Client: The target is the CRISPR-associated endonuclease Cas2 from Succinimonas amylolytica.

Target sequence: MNQYVPKNDNNCVYALVIYDIQSDKLRDKFAKMMEGFGYRVQFSAFEVFLPARKFNDLLKQIPKNMDLNRDSVRVYVLRADGKFIFFGQNVRIEKDSLIIL

Starting binder: MSERAKILVNLVRQLSRQNKDPKKFFDLAEVVLRRWEIWYEEAKTEEEKKSFEEALRIMEEIAKRMQ

Folding the sequences together gives this model.
Amino acid sequence: MNQYVPKNDNNCVYALVIYDIQSDKLRDKFAKMMEGFGYRVQFSAFEVFLPARKFNDLLKQIPKNMDLNRDSVRVYVLRADGKFIFFGQNVRIEKDSLIIL
Amino acid sequence: MSERAKILVNLVRQLSRQNKDPKKFFDLAEVVLRRWEIWYEEAKTEEEKKSFEEALRIMEEIAKRMQ
């Protein structure tokens, strides 16, 4: 039986992308971009399950589809260490929790 | 606690630190709860199920402090 989310992710990254985008127009554009990578799980959240190469592509696309001065996006890589990646204003840096791109 | 259960607890903890507005926090916590339900249904051992039950208690404790 095939699982829709394999437990042994041969170089796959499982992540939750949470965004707070101010402009309705830009928010719709960001969501449409995200639909090419994953599935919406809440109004402002997507889950992704991607090979590392595609995940890197997503990380490159995020800042191109937001206003870095007004918006924020957090990418939580679902691992036990709790690390996440942050794009946007009001950056808080916690040594073990944040990767700023 | 199982690796998956730890992931959910750590995620809720980080969400609570990053999202102090209760409405925003609870909207995001609902996403984590849906993932918890999926992983709970996939759990195969009594020990793994107990890990998820403990994770839920911890997540609820965090959520109570966000009200």

Consultant: Every structure and binding effect discussed here is a computer prediction, not a measurement.

Client: What does L15F+R35Q do to the binder?

Consultant: L15 sits in helix 1 and R35 in helix 2, but the starting design has no reliable placement on the target, so neither has contacts to cite. Predicted affinity decreases. The mutant cannot be placed reliably either, leaving the drop unexplained. The starting design remains the running best.

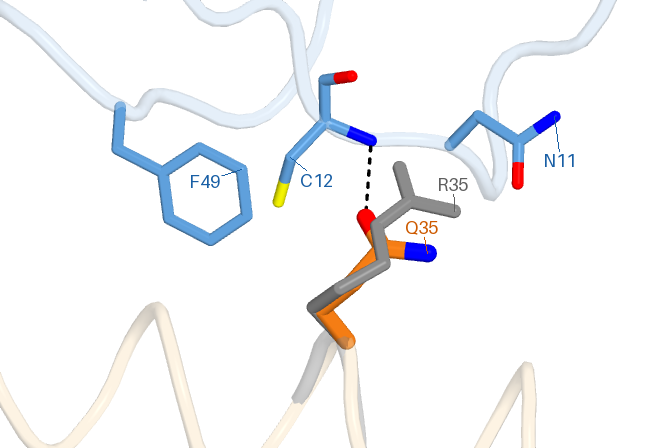
R35Q near target N11, C12 and F49, with the old binder laid onto the new pose, the old side chain in gray, the new in orange and target residues in blue. Each close-up shows one of several predicted models, with close polar atoms joined by dashes; the text follows the consensus of the predictions, so the two can differ.

Client: And R4P+L15M?

Consultant: Both are helix 1 positions with no established contacts. The pair is predicted to be damaging and is dropped. The binding mode is still uncertain. Proline lacks a backbone NH and may unsettle the helix, but its effect cannot be separated from the methionine's.

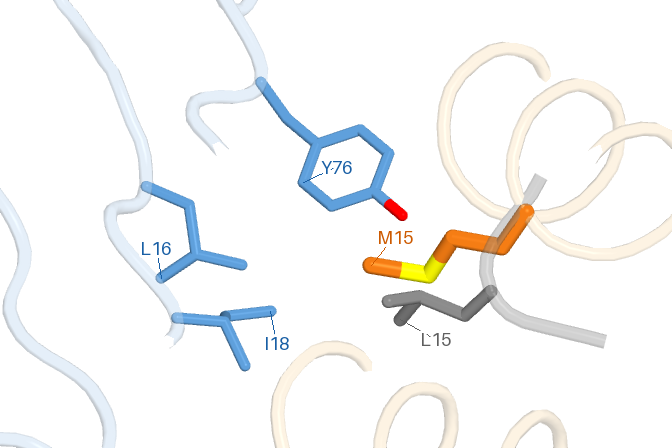
L15M with target L16, I18 and Y76.

Client: What about L15M+Q18N+N19E?

Consultant: These span the end of helix 1 and the following loop, again with no known partners. Predicted affinity increases greatly, and this becomes the running best. A well-defined pose appears: binder M15 rests against target Y76, and N18 against target Y76 and F84. Binder E19 forms a salt bridge with target R74, and both hydrogen-bonds to and packs against Y76. An acid able to engage two neighboring strand residues plausibly anchors the binder, though the three substitutions share the credit.

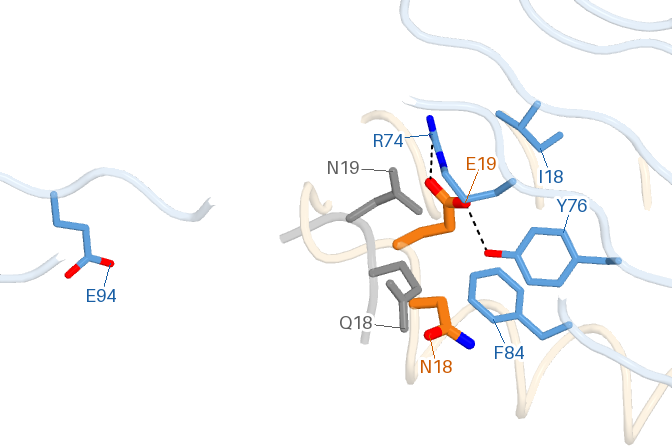
Q18N and N19E with target I18, R74, Y76, F84 and E94.

Client: How does M15A+N18H+L28I compare with that?

Consultant: Binder M15 and N18 both lean on target Y76, N18 also meets F84, and L28 in helix 2 lies against target I18. The combination is predicted to be severely damaging. The pose shifts. A15 still touches Y76, H18 contacts F84 and E94, and I28 meets I18 and Y76. Binder L11 also gains target L16, and E30 a hydrogen bond to target Q42. These additions evidently do not compensate, perhaps because alanine covers much less of the tyrosine ring.

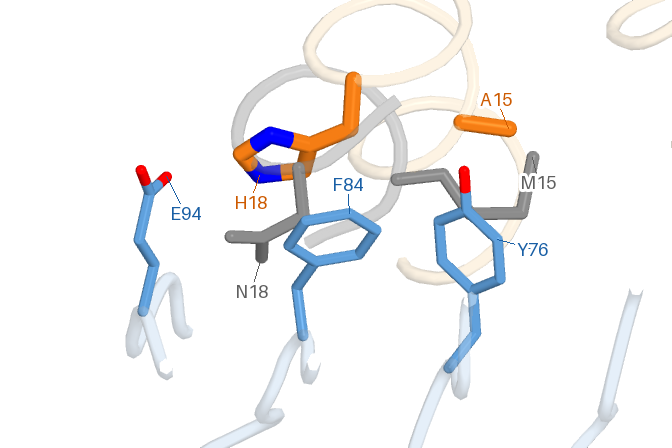
N18H and M15A with target Y76, F84 and E94.

Client: What happens with E3K+N10Y+E19K?

Consultant: Binder E3 only grazes target A80, while N10 packs against it and hydrogen-bonds to the backbone of target R79. E19 holds target R74 and Y76. Predicted affinity decreases sharply, and no dependable pose remains. Lysine at 19 would put a positive charge beside the arginine, and tyrosine at 10 may be too bulky for the target loop. Either could contribute.

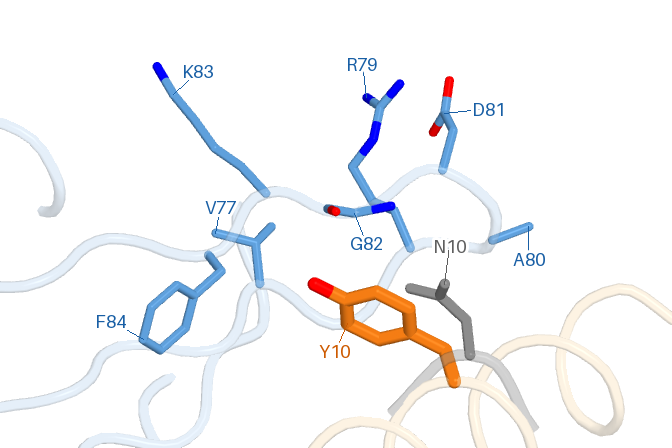
N10Y laid onto the earlier design's pose, with target V77, R79, A80, D81, G82, K83 and F84.

Client: And L11K+E42W?

Consultant: Binder L11 nestles against target Y76 and L78, whereas binder E42, in helix 2, has no consistent partner. This mutant is predicted to be very damaging. It loses its defined placement, and a likely reason is the cost of burying a charged lysine on a hydrophobic patch, although the tryptophan may play a part.

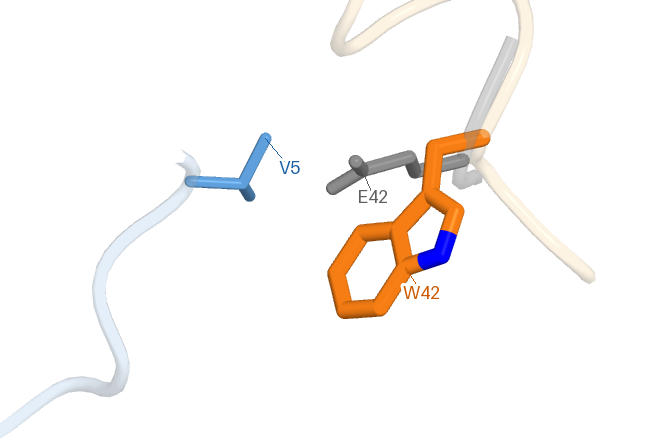
E42W laid onto the earlier design's pose, with target V5.

Client: What do you make of K24Q+F52L?

Consultant: Binder K24, in helix 2, brushes target I18, Y19, S44 and R74. F52, in helix 3, makes no lasting target contact. Predicted affinity increases, so both substitutions enter the running best. Q24 lightly touches target D20 and R74, L52 stays off the interface, and binder D27 gains a hydrogen bond with target Q42 involving the backbone. Removing a positive charge near R74 may help, but the contacts give no firm explanation.

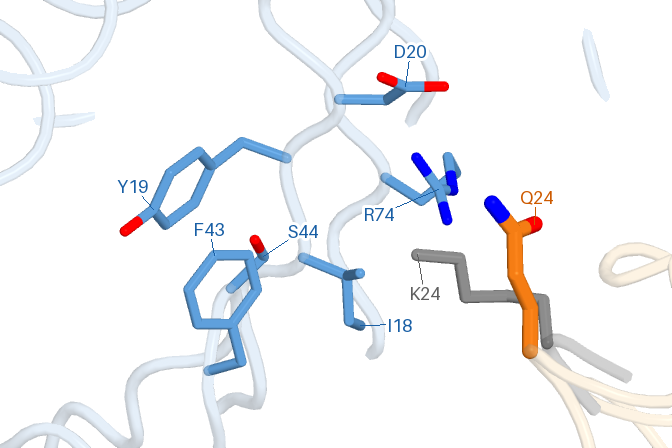
K24Q with target I18, Y19, D20, F43, S44 and R74.

Client: How does Q14M+N18D+E19Q fare?

Consultant: All three binder residues touch target Y76. Q14 also hydrogen-bonds to the backbone of target G82, N18 meets F84, and E19 pairs with R74. There is a large decrease in predicted affinity, and the pose becomes uncertain. Methionine cannot replace the amide's hydrogen bond and glutamine cannot form a salt bridge, so two polar anchors are probably lost together.

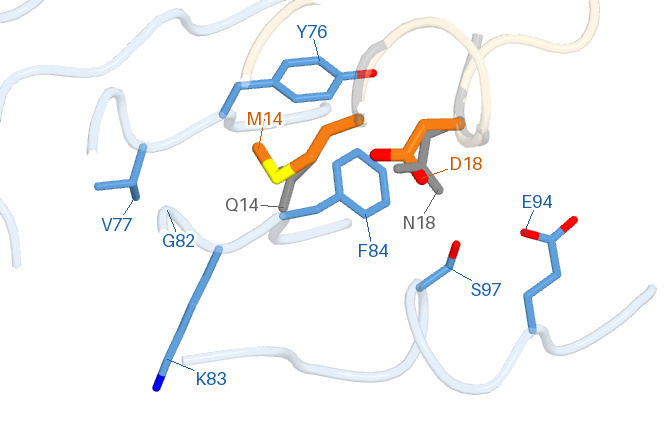
Q14M and N18D laid onto the earlier design's pose, with target Y76, V77, G82, K83, F84, E94 and S97.

Client: What about N10L+Q14E+D27N?

Consultant: Binder N10 and Q14 hydrogen-bond to the target backbone at R79 and G82, and D27 has its bond with target Q42. The set is predicted to be highly damaging, with no trustworthy pose. Neither leucine nor charged glutamate has a side-chain hydrogen-bond donor, which may be what this target loop needs.

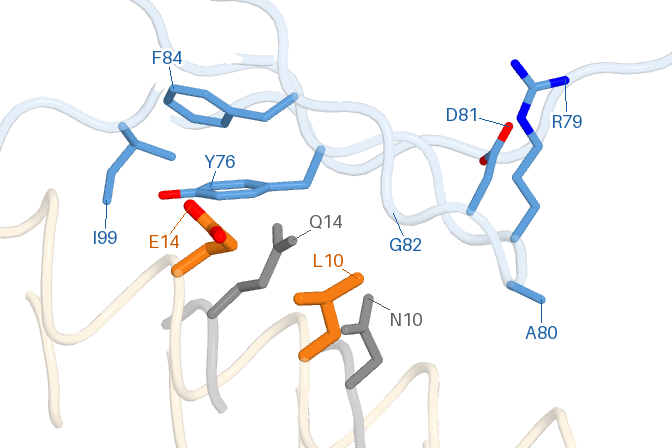
Q14E and N10L with target Y76, R79, A80, D81, G82, F84 and I99.

Client: And Q14E+Q24E+L28Q?

Consultant: Binder Q14 engages target Y76 and G82, Q24 skims D20 and R74, and L28 covers I18. Predicted affinity decreases steeply, and again the binder cannot be placed with confidence. Besides losing the donor at 14, it brings an acid near target D20 and a polar group onto the isoleucine. All are plausible costs.

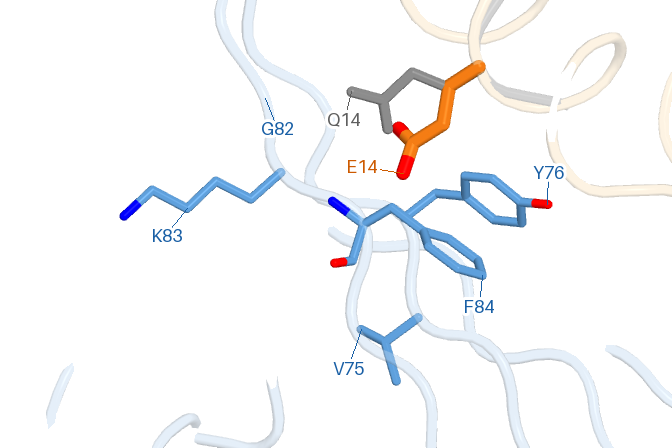
Q14E laid onto the earlier design's pose, with target V75, Y76, G82, K83 and F84.

Client: What does L28I+R35N do?

Consultant: Binder L28 sits on target I18, while R35 hydrogen-bonds to target Y14 and forms a salt bridge with E47. The pair is predicted to be strongly damaging. I28 keeps its partner, but N35 hardly reaches Y14 and the pose moves. Binder Q24 and V31 pick up target I18 and L16, while K6 and N10 release the R79 and A80 loop. Asparagine, short and neutral, probably cannot hold this end of the interface, though the isoleucine may also matter.

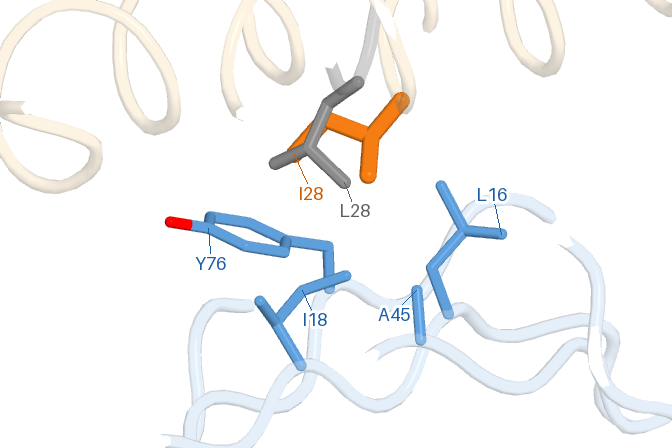
L28I with target L16, I18, A45 and Y76.

Client: How about Q14N+R34M?

Consultant: Binder Q14 lies on target Y76 and bonds to the G82 backbone, and R34 bonds to the backbone of target V41. Predicted affinity decreases by a wide margin. N14 still meets Y76 but loses the hydrogen bond, and M34 has no stable contact. Binder N10 also leaves target A80, while Q24 gains I18. Asparagine keeps the amide but seems one carbon too short, and methionine lacks arginine's donors.

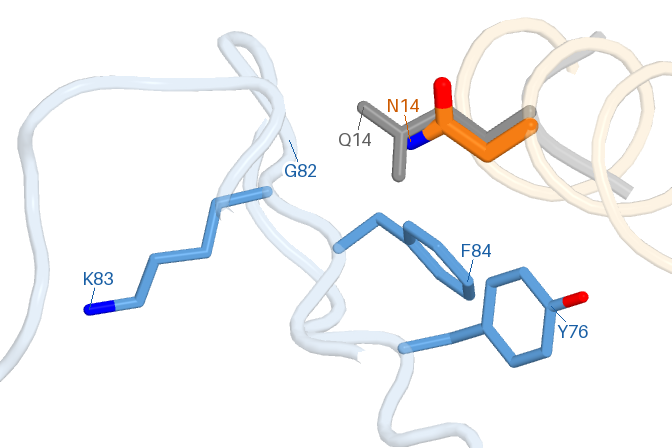
Q14N with target Y76, G82, K83 and F84.

Client: What is the prediction for E3H+L11F+L28I?

Consultant: Binder E3 is at the fringe of target A80, L11 contacts Y76 and L78, and L28 contacts I18. The mutant is predicted to be very damaging. H3 has no regular partner, yet F11 adds target L16 and I28 adds Q42, both keeping their old contacts. The contacts don't explain the loss, though a larger ring and a beta-branched side chain may fit less comfortably than the leucines.

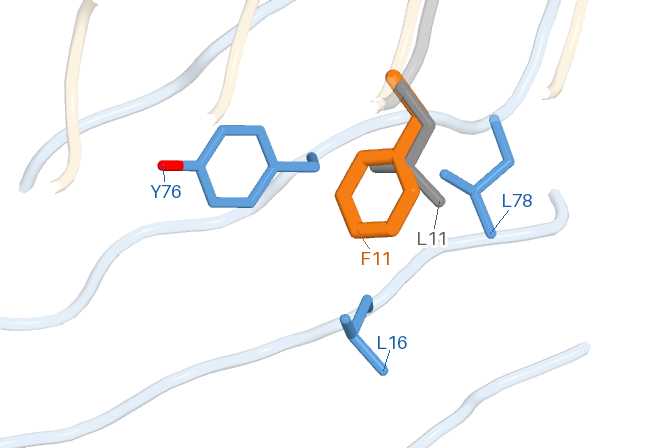
L11F with target L16, Y76 and L78.

Client: And E19D+Q24K?

Consultant: Binder E19 has its salt bridge to target R74 and both bonds to and packs on Y76. Q24 is marginally in touch with D20 and R74. Predicted affinity decreases greatly. D19 keeps both polar interactions but loses the packing, and K24 just grazes target I18. Binder N18 and R35 gain packing on target R74 and Y14, but N10 and Q14 lose their hydrogen bonds to the target backbone. The shorter acid may pull helix 1 out of position, although K24Q is undone at the same time.

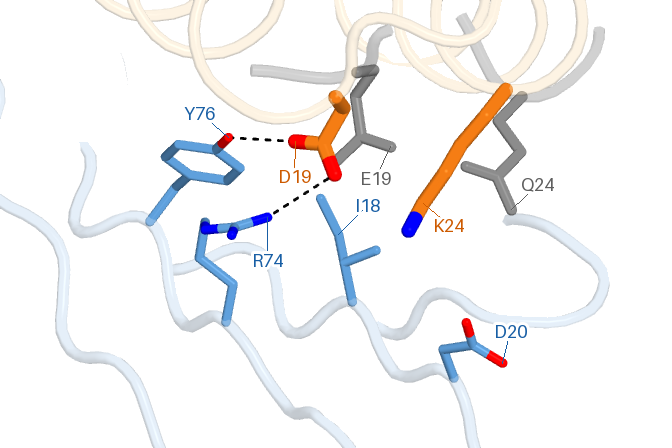
E19D and Q24K with target I18, D20, R74 and Y76.

Client: What about D21S+E30D?

Consultant: Binder D21, in the loop after helix 1, has no persistent target contact, and E30 only brushes target Q42. The pair is predicted to be advantageous and is carried forward as the running best. Neither new residue holds the target, but binder V31 now packs against target L16. The benefit may be indirect, through how helix 2 settles.

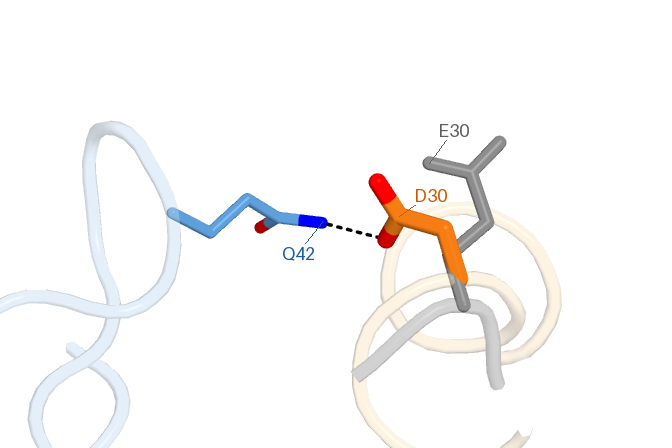
E30D with target Q42.

Client: How does I7L+L11F do?

Consultant: Binder I7 rests on target L78 and R79, and L11 on Y76 and L78. A large decrease in predicted affinity follows. Both replacements keep those partners and F11 adds target L16, but binder K6 and N10 lose A80. The ring may prop helix 1 away from the loop. Both mutants containing L11F fare badly, though neither isolates it.

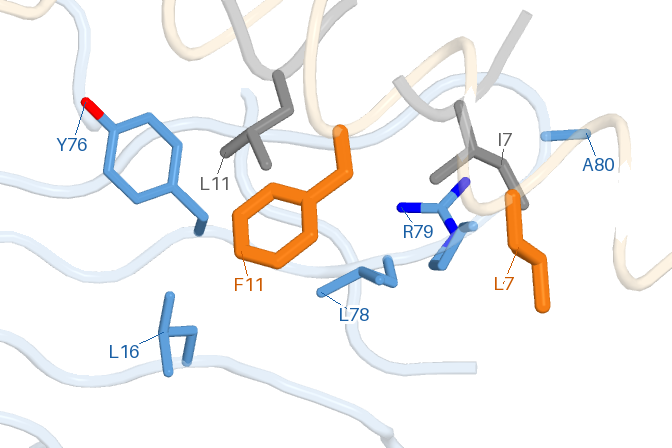
L11F and I7L with target L16, Y76, L78, R79 and A80.

Client: And N18R+Q24D+D30K?

Consultant: In the running best, binder N18 contacts target F84, Q24 skims D20 and R74, and D30 has no steady partner. Predicted affinity decreases. R18 packs against target Y76 and F84 and makes a backbone-to-backbone hydrogen bond with R92. D24 loses touch with the target, and K30 grazes Q42. The contacts leave the cause unclear, though an acid near target D20 could be unfavorable.

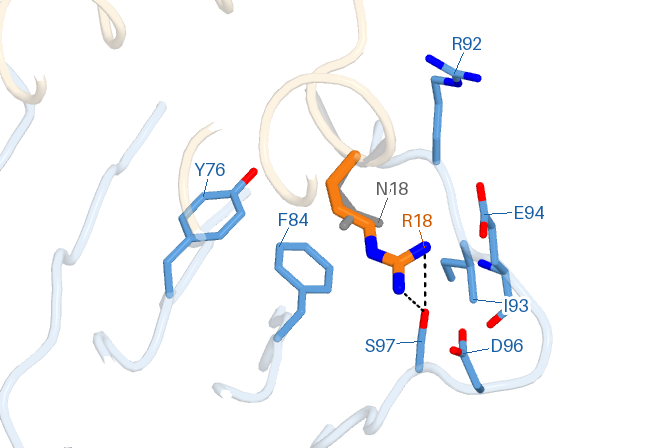
N18R with target Y76, F84, R92, I93, E94, D96 and S97.

Client: Which design comes out best overall?

Consultant: The one carrying L15M+Q18N+N19E, K24Q+F52L and D21S+E30D. It has a well-defined modelled interface and much higher predicted affinity than the start.

Final binder: MSERAKILVNLVRQMSRNEKSPKQFFDLADVVLRRWEIWYEEAKTEEEKKSLEEALRIMEEIAKRMQ

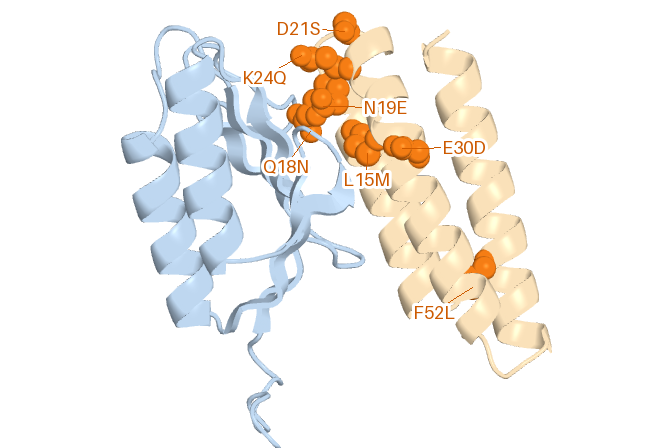
The whole final complex, with the target in pale blue, the binder in pale orange and side chains that differ from the start as orange spheres.

Client: So what does this target want from a binder?

Consultant: The predictions favor a close fit around target Y76, using binder L11, Q14, M15 and E19, with I7 on target L78 and N18 on F84. They favor glutamate at 19 for its charge and reach toward R74, and amides of the right length, N10 and Q14, for the backbone of the R79 to G82 loop. On helix 2, they favor hydrophobic L28, V31 and W39 against target I18, L16 and Y14, respectively, and arginine at 35 to reach Y14 and E47.

Since substitutions always come in groups, individual preferences are inferences. The predictions argue against charge or extra bulk at binder position 11, branching or polarity at 28, a charge at 24, and shortening or neutralizing the polar anchors. Extra contacts alone are a poor guide, especially when they come at the expense of the hold on the target loop.